User: The target is a CGGC domain-containing protein from Archaea.

Target sequence: MVSVSRPVPYDRIVKELNGSEQVAIVACNSCANYCQTGGRRAMSSMRTSLISDGFNVVSSHIVTKACILSDLRGVDLPDGVDTVLMMACVSGCRAARRLFQGKKVLSTNVTLGIGYYDSSRKGSVLVSPYPGYQDEVGKAFPGIREDGSPASRCDR

Starting minibinder: GKSSEKDFEEFRSRLLKEIRKVLKFVKDKEERYSYFIQSVNHLAESFPEDIVQRASEEVFKIFFEN

Backbone model:
């Protein structure tokens, strides 16, 4: 069972940031990794994009399951981190708000409901939708891009 | 088989018990979702993945799709 998520658009994420914040990225390596809204590749892409746009990313961290407090406690944030950018489902983001009190915690993901990973589609299939996402049932996340380009060349 | 059905009934029962305790005190749907995911992830280590998937989908429908 996995939590299924899709990315918040990059432009919406950066609107919540300013140029003076020390940003740490924390990415879930479980549910969000299966949707490519977390995991090492998506985290590296986010870090590169933020640095290229002049944001002060001071660290990045992989967490096995961001929703599990014992796993999340293993993250050693540098002193002076102002903002934690959570590449995780809403459960991981909630755990981060509880753990990193006094810091701004931002989510990069829209949580759609629960499903399963399908290796043939290289994505998570939505089975049981959170209210408002019923039309997304049976779709895989990530979806197919219109031009078929590799994720590393996908926009901004 | 019989051990698969025993595992399904045990996982489902433990998950329902955890979620019902939380729902007494938590009204926010996103917070309820967070506790559901956390409960599944804590319980799943002791059970086959197919059991976890099947039972989790059933319990989710009780609390989130109706």
């Amino acid at each position: 069972m996995v939590s299924v998520s899709r990315p918040v658009p990059y432009d919406r994420i950066v609107k919540e940031l300013n140029g003076s914040e020390q940003v740490a990225i924390v990415a879930c390596n479980s549910c969000a990794n299966y949707c490519q809204t977390g995991g090492r590749r998506a985290m590296s892409s986010m870090r590169t994009s933020l640095i290229s746009d002049g944001f002060n990313v001071v660290s990045s961290h992989i967490v096995t399951k961001a929703c599990i407090l014992s796993d999340l406690r293993g993250v050693d944030l540098p002193d002076g981190v102002d903002t934690v950018l959570m590449m995780a489902c809403v459960s991981g983001c909630r755990a981060a708000r509880r753990l990193f009190q006094g810091k701004k915690v931002l989510s990069t993901n829209v949580t759609l409901g629960i499903g399963y990973y399908d290796s043939s589609r290289k994505g998570s299939v939505l089975v049981s939708p959170y209210p408002g996402y019923q039309d997304e049932v049976g779709k895989a996340f990530p979806g197919i891009r219109e031009d078929g380009s590799p994720a590393s060349r996908c926009d901004r | 088989g019989k051990s698969s059905e025993k595992d399904f009934e045990e996982f489902r029962s433990r998950l329902l018990k955890e979620i019902r305790k939380v729902l007494k005190f938590v009204k926010d749907k996103e917070e309820r979702y967070s506790y559901f995911i956390q409960s599944v992830n804590h319980l799943a280590e002791s059970f086959p993945e197919d059991i976890v998937q099947r039972a989790s989908e059933e319990v989710f429908k009780i609390f989130f799709e109706n």

Reply: All structures and binding effects discussed here are computed predictions, and none has been measured.

User: The first candidate puts Y33R into the binder. What happens?

Reply: It is predicted to impair binding severely. In the binder's second helix, Y33 packs against target V90, T111, G113, I114 and Y130, and hydrogen-bonds to S3 and the G113 backbone. Arginine yields no reliable pose, probably because a flexible, charged chain cannot replace a flat ring on this largely uncharged surface. The starting design remains the baseline.

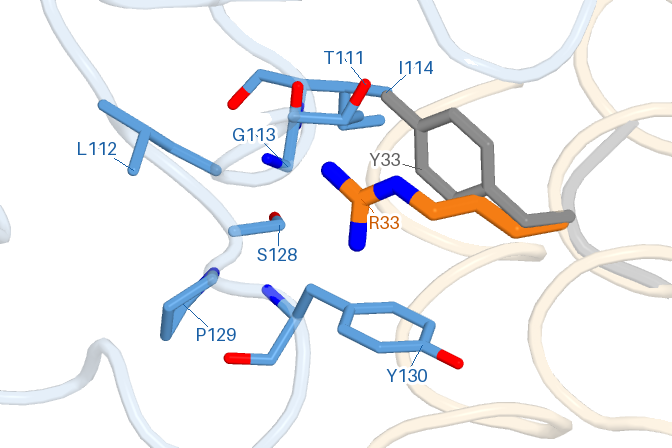
Y33R overlaid on the baseline pose near target G113, I114 and Y130, with the old side chain gray, the new one orange and target residues blue. The close-ups each come from a single predicted structure, whose polar contacts are dashed; the text follows the consensus of the predictions, so the two can differ.

User: What about Y35S with E65H?

Reply: The pair ranks far lower. Y35 in the second helix lies against target R94, and E65 in the binder's tail touches target P129. Serine would give up a broad ring and histidine a negative charge, but the candidate's placement is uncertain and the two effects cannot be separated.

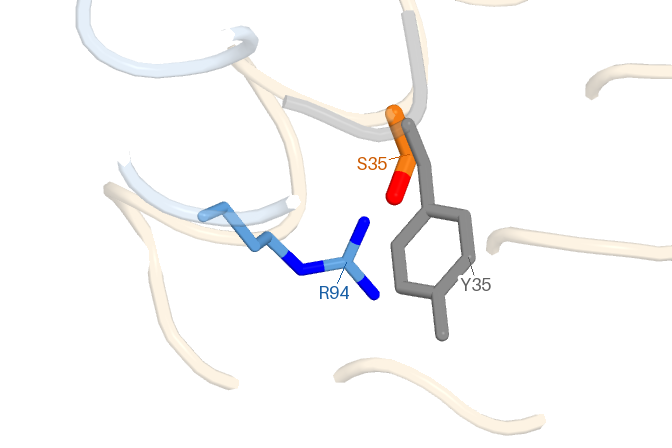
Y35S beside target R94.

User: How does S34H do?

Reply: It underperforms in silico. S34, in the second helix, sits against target S91 and hydrogen-bonds to it through the backbone. No dependable pose emerges with histidine, whose ring may be too bulky for such a close approach.

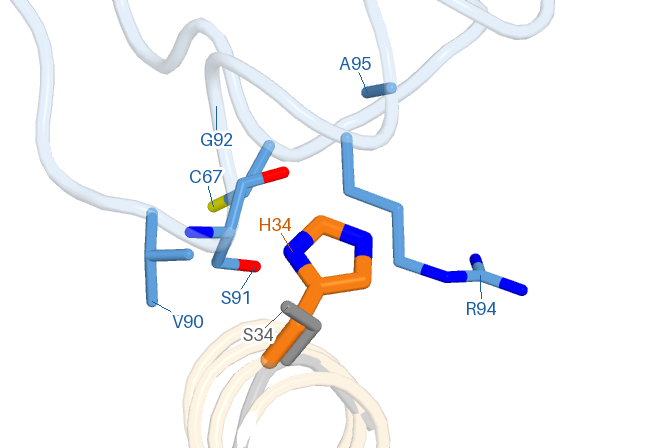
S34H overlaid on the baseline pose near target V90, S91 and R94.

User: And Y35F together with Q53D?

Reply: They are predicted to destabilize the complex greatly, leaving the pose unresolved. Phenylalanine keeps the ring that meets target R94 and drops only the hydroxyl. Q53, in the third helix, hydrogen-bonds to the backbone of target M1 and G115, and aspartate is shorter and lacks an amide donor. That is a plausible cause, though Y35F may contribute.

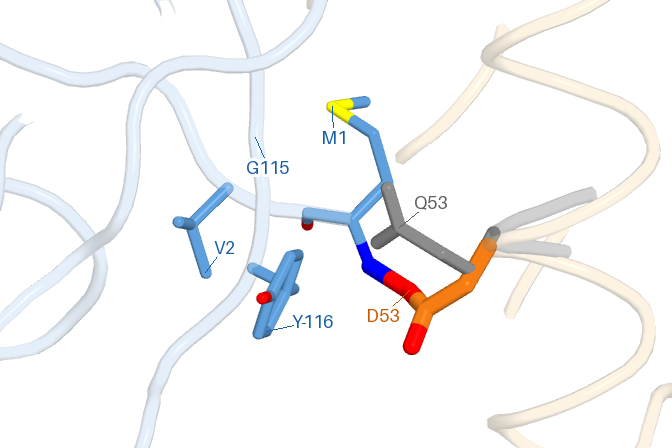
Q53D near target M1, G115 and Y116.

User: What comes of I37D and F64H?

Reply: This candidate ranks much lower and has no trustworthy pose. I37 in the second helix packs against target M1 and S91, while F64 in the third only grazes target P131. Burying a charge in place of isoleucine seems the likelier cost, but neither substitution is tested alone.

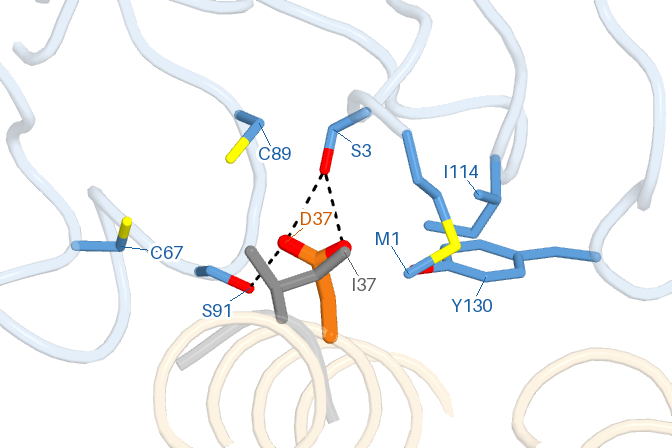
I37D near target M1, S3 and S91.

User: What does E57K do?

Reply: It is predicted to impair binding sharply. E57 in the third helix rests on target V127, and with lysine the binder has no clear placement. The glutamate forms no salt bridge with the target, so its contacts do not explain the cost of reversing the charge.

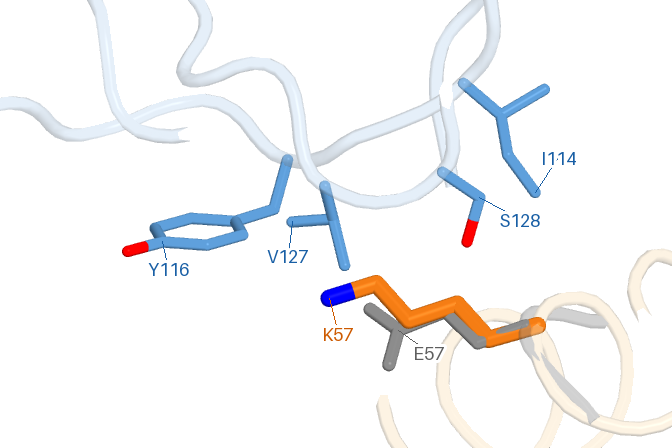
E57K overlaid on the baseline pose near target Y116 and V127.

User: How does N41Q fare?

Reply: It is predicted to improve binding greatly. N41 in the second helix packs against target K65 and C67. Glutamine keeps those contacts, touches target I68, and hydrogen-bonds to K65 through both side chain and backbone. Its extra methylene probably brings the amide within reach. Elsewhere, binder E49 gains a hydrogen bond to the target's M1 backbone. This candidate becomes the baseline.

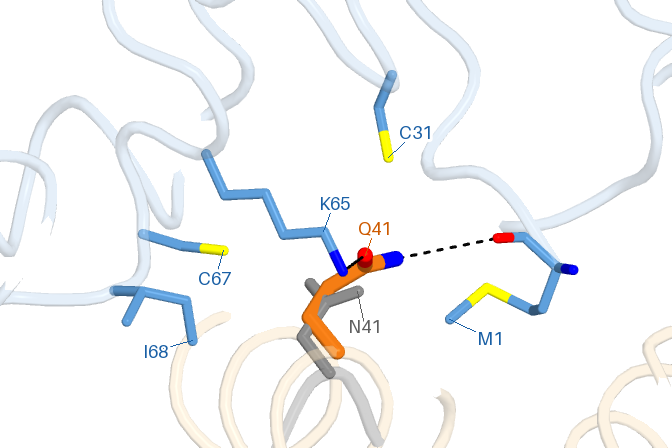
N41Q near target K65, C67 and I68.

User: What if F36I is added?

Reply: The candidate underperforms the new baseline by a wide margin in silico. F36 in the second helix packs against target I114, and isoleucine gives no convincing pose. Both side chains are hydrophobic, which suggests that the ring's reach and shape matter.

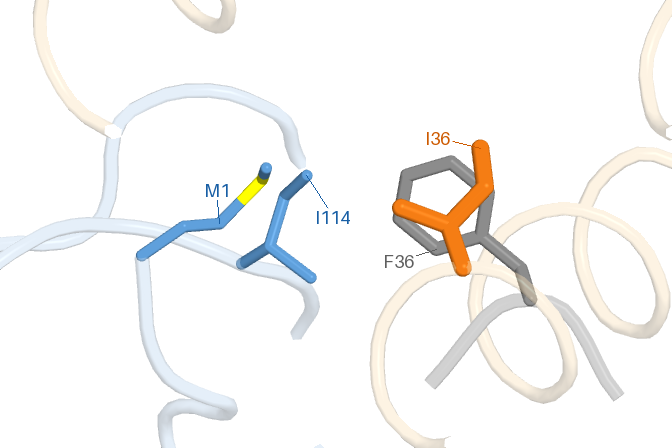
F36I near target M1 and I114.

User: And Y33R, now that Q41 is present?

Reply: It ranks far lower here too. Tyrosine still packs from target V90 across to Y130 and bonds to S3 and G113, while arginine again leaves the pose undefined. The gain from Q41 apparently cannot offset losing the ring.

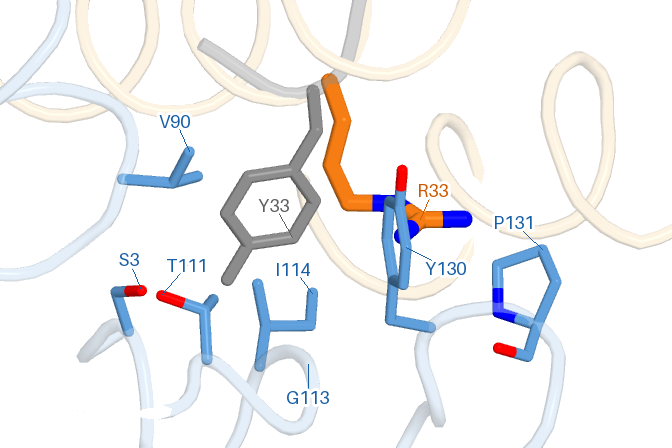
Y33R overlaid on the baseline pose near target S3, V90, G113 and Y130.

User: What about K29E with I51V?

Reply: Together they outperform the baseline in silico. K29, at the start of the second helix, only brushes target Y130 and P131, and glutamate just brushes Y130. Position 51 in the third helix has no lasting target contact as isoleucine or valine. Contacts therefore do not explain the gain. Glutamate might suit the start of a helix, but neither substitution can be credited alone. Both join N41Q in the baseline.

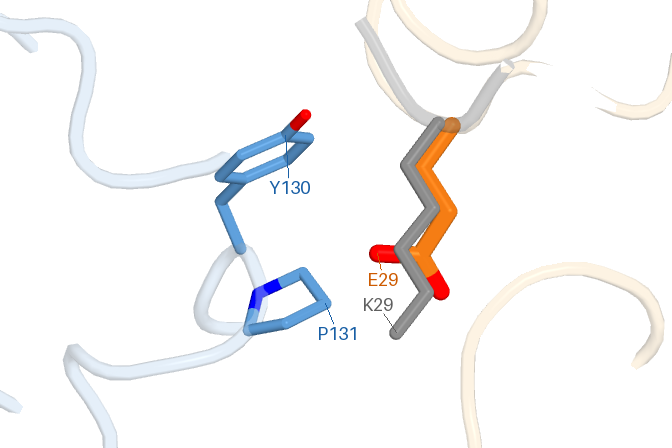
K29E near target Y130 and P131.

User: How do Y33R and Q53T do together?

Reply: They are predicted to destabilize the complex severely, and no firm pose emerges. Besides losing the Y33 ring, the binder gives up a glutamine that bonds to the target's M1 and G115 backbone and packs on M1 and Y116. Threonine may be too short, but Y33R alone already causes a large drop, so this says little about position 53.

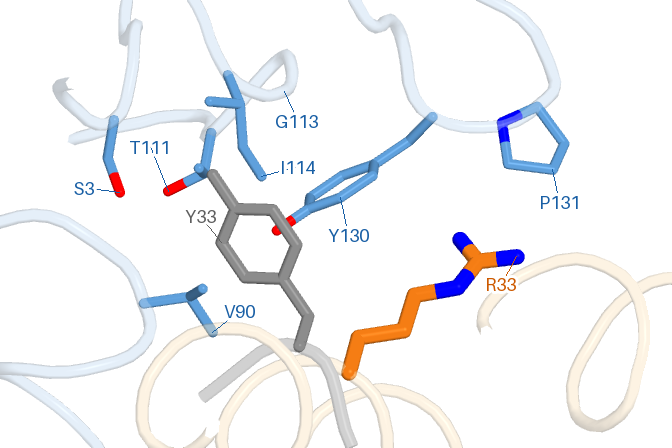
Y33R near target S3, V90, G113 and Y130.

User: What happens with E31D and S56A?

Reply: The candidate ranks much lower. Both local contacts survive: D31 in the second helix keeps the salt bridge to target R94, and A56 in the third still packs on target M1.

The changes appear elsewhere. Binder Y35 gains packing and a hydrogen bond with R94, and S34 bonds to the target's V90 backbone. However, E30 loses its backbone hydrogen bond to target Y130, and Y33 loses its bond to S3 and its packing on V90. The second helix may shift at the expense of Y33, though either substitution could be responsible.

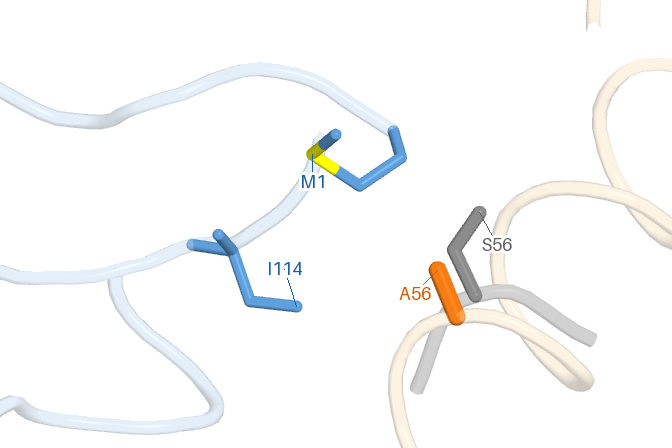
S56A near target M1 and I114.

User: And E31D paired with Y33R?

Reply: This pair is predicted to impair binding heavily. It shortens the acid that meets target R94 and removes the ring lying against target G113 and I114, and the placement becomes unreliable. Y33R could account for the result, so the effect of E31D stays unclear.

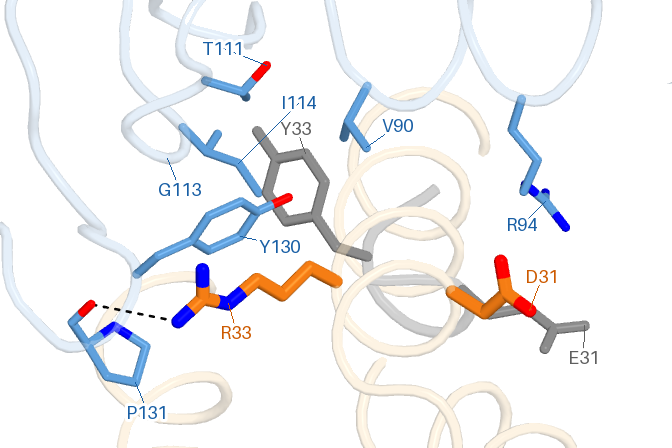
Y33R and E31D near target V90, R94, G113 and Y130.

User: How does E30Y compare?

Reply: It underperforms badly in silico. In this baseline, E30 in the second helix packs on target V90 and R94, forms a salt bridge with R94, and hydrogen-bonds through the backbone to Y130. Tyrosine gives no settled pose, plausibly because it removes the charge and adds bulk.

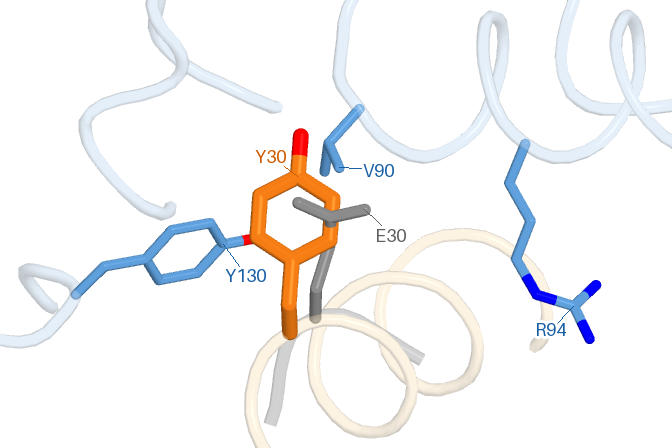
E30Y near target V90, R94 and Y130.

User: What about D28H with E30M?

Reply: They rank far lower. M30 packs on target V90 and Y130 but lacks the salt bridge to R94 and the hydrogen bond to Y130. Loop residue D28 only skims R94, and histidine makes no lasting contact. Binder E31 also loses its packing on R94, and E49 its bond to target M1. Removing two acids near an arginine is a reasonable explanation, though their shares are unknown.

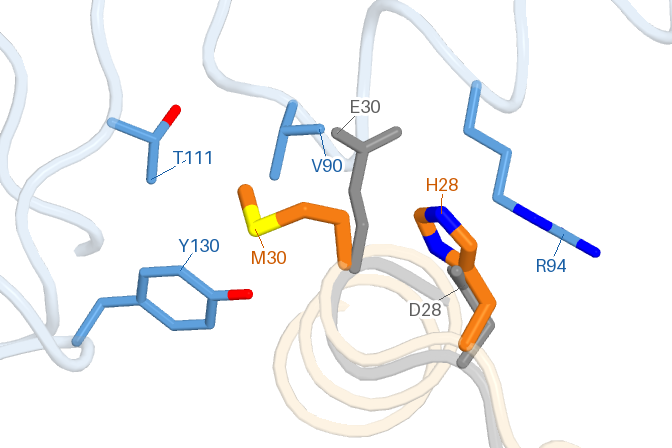
E30M and D28H near target V90, R94 and Y130.

User: What do E30D and F60L do?

Reply: They are predicted to destabilize the complex strongly, and the pose is uncertain. Aspartate keeps the charge of E30 but has less reach toward target R94. F60 in the third helix packs on target I114, S128 and P129, a patch leucine may cover less well. Either change could drive the result.

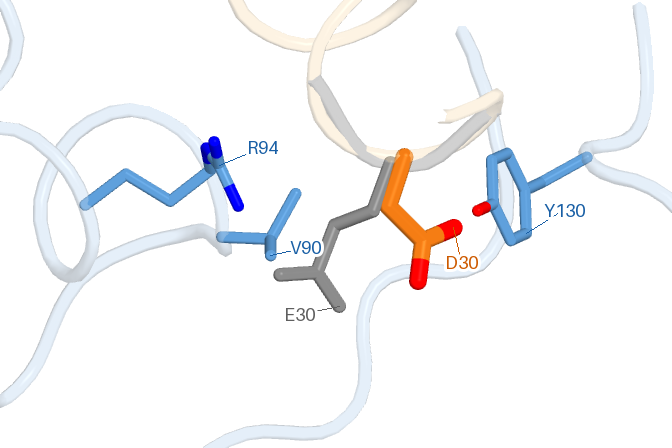
E30D overlaid on the baseline pose near target V90, R94 and Y130.

User: And E18R with Q53K?

Reply: This candidate ranks lower. Position 18 in the first helix stays clear of the target with either side chain. K53 still packs on target Y116, but loses glutamine's packing on M1 and its bonds to the M1 and G115 backbone. Binder E49 loses its M1 bond as well. That points toward Q53K, although an indirect effect of E18R is possible. The baseline stays.

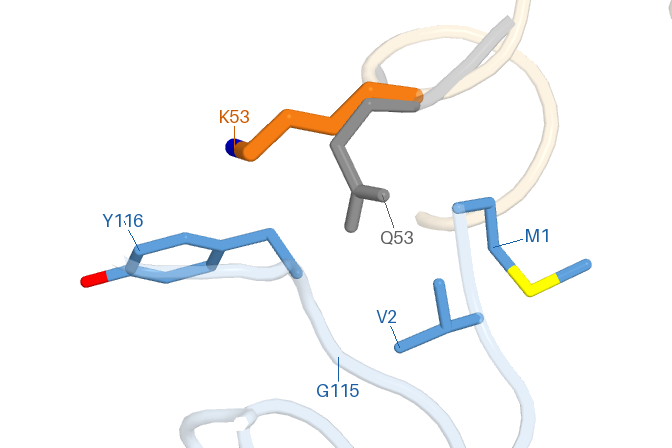
Q53K near target M1, G115 and Y116.

User: Which design comes out best, and what does this target want from a binder?

Reply: The best carries N41Q, K29E and I51V. It ranks far higher than the start, and its interface is confidently predicted.

Final minibinder: GKSSEKDFEEFRSRLLKEIRKVLKFVKDEEERYSYFIQSVQHLAESFPEDVVQRASEEVFKIFFEN

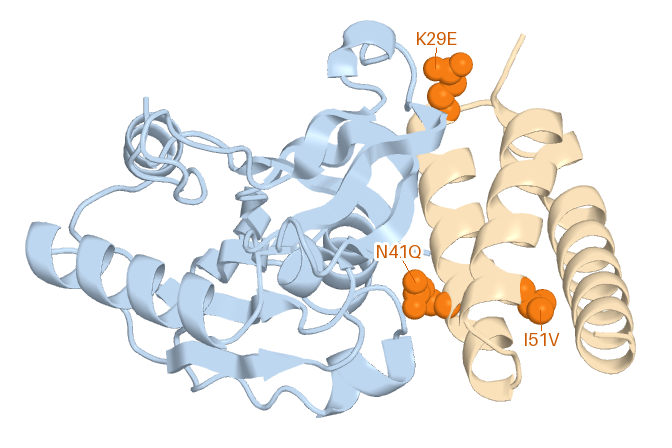
The whole final complex, with the target pale blue, the binder pale orange and side chains that differ from the start as orange spheres.

The predictions favor an aromatic center on the binder's second and third helices. Y33 packs among target V90, T111, G113, I114 and Y130 while hydrogen-bonding to S3 and G113, and F36 and F60 cover I114. Binder I37 and V40 add hydrophobic packing on target M1, and position 34 seems to need a small side chain against target S91.

Around that center, they favor polar side chains with enough reach. Glutamine at 41, bonding to target K65, gives the clearest predicted gain. Glutamates at 30 and 31 pair with target R94, Q53 bonds to the target's M1 and G115 backbone, and E49 also reaches M1. E29 and V51 are favored only as a pair.

The single substitutions the predictions argue against are Y33R, S34H, F36I, E30Y and E57K. Shortening the glutamates at 30 or 31, putting a charge at 37, or replacing Y35, Q53, S56 or F60 also looks unfavorable, but that evidence comes only from paired substitutions.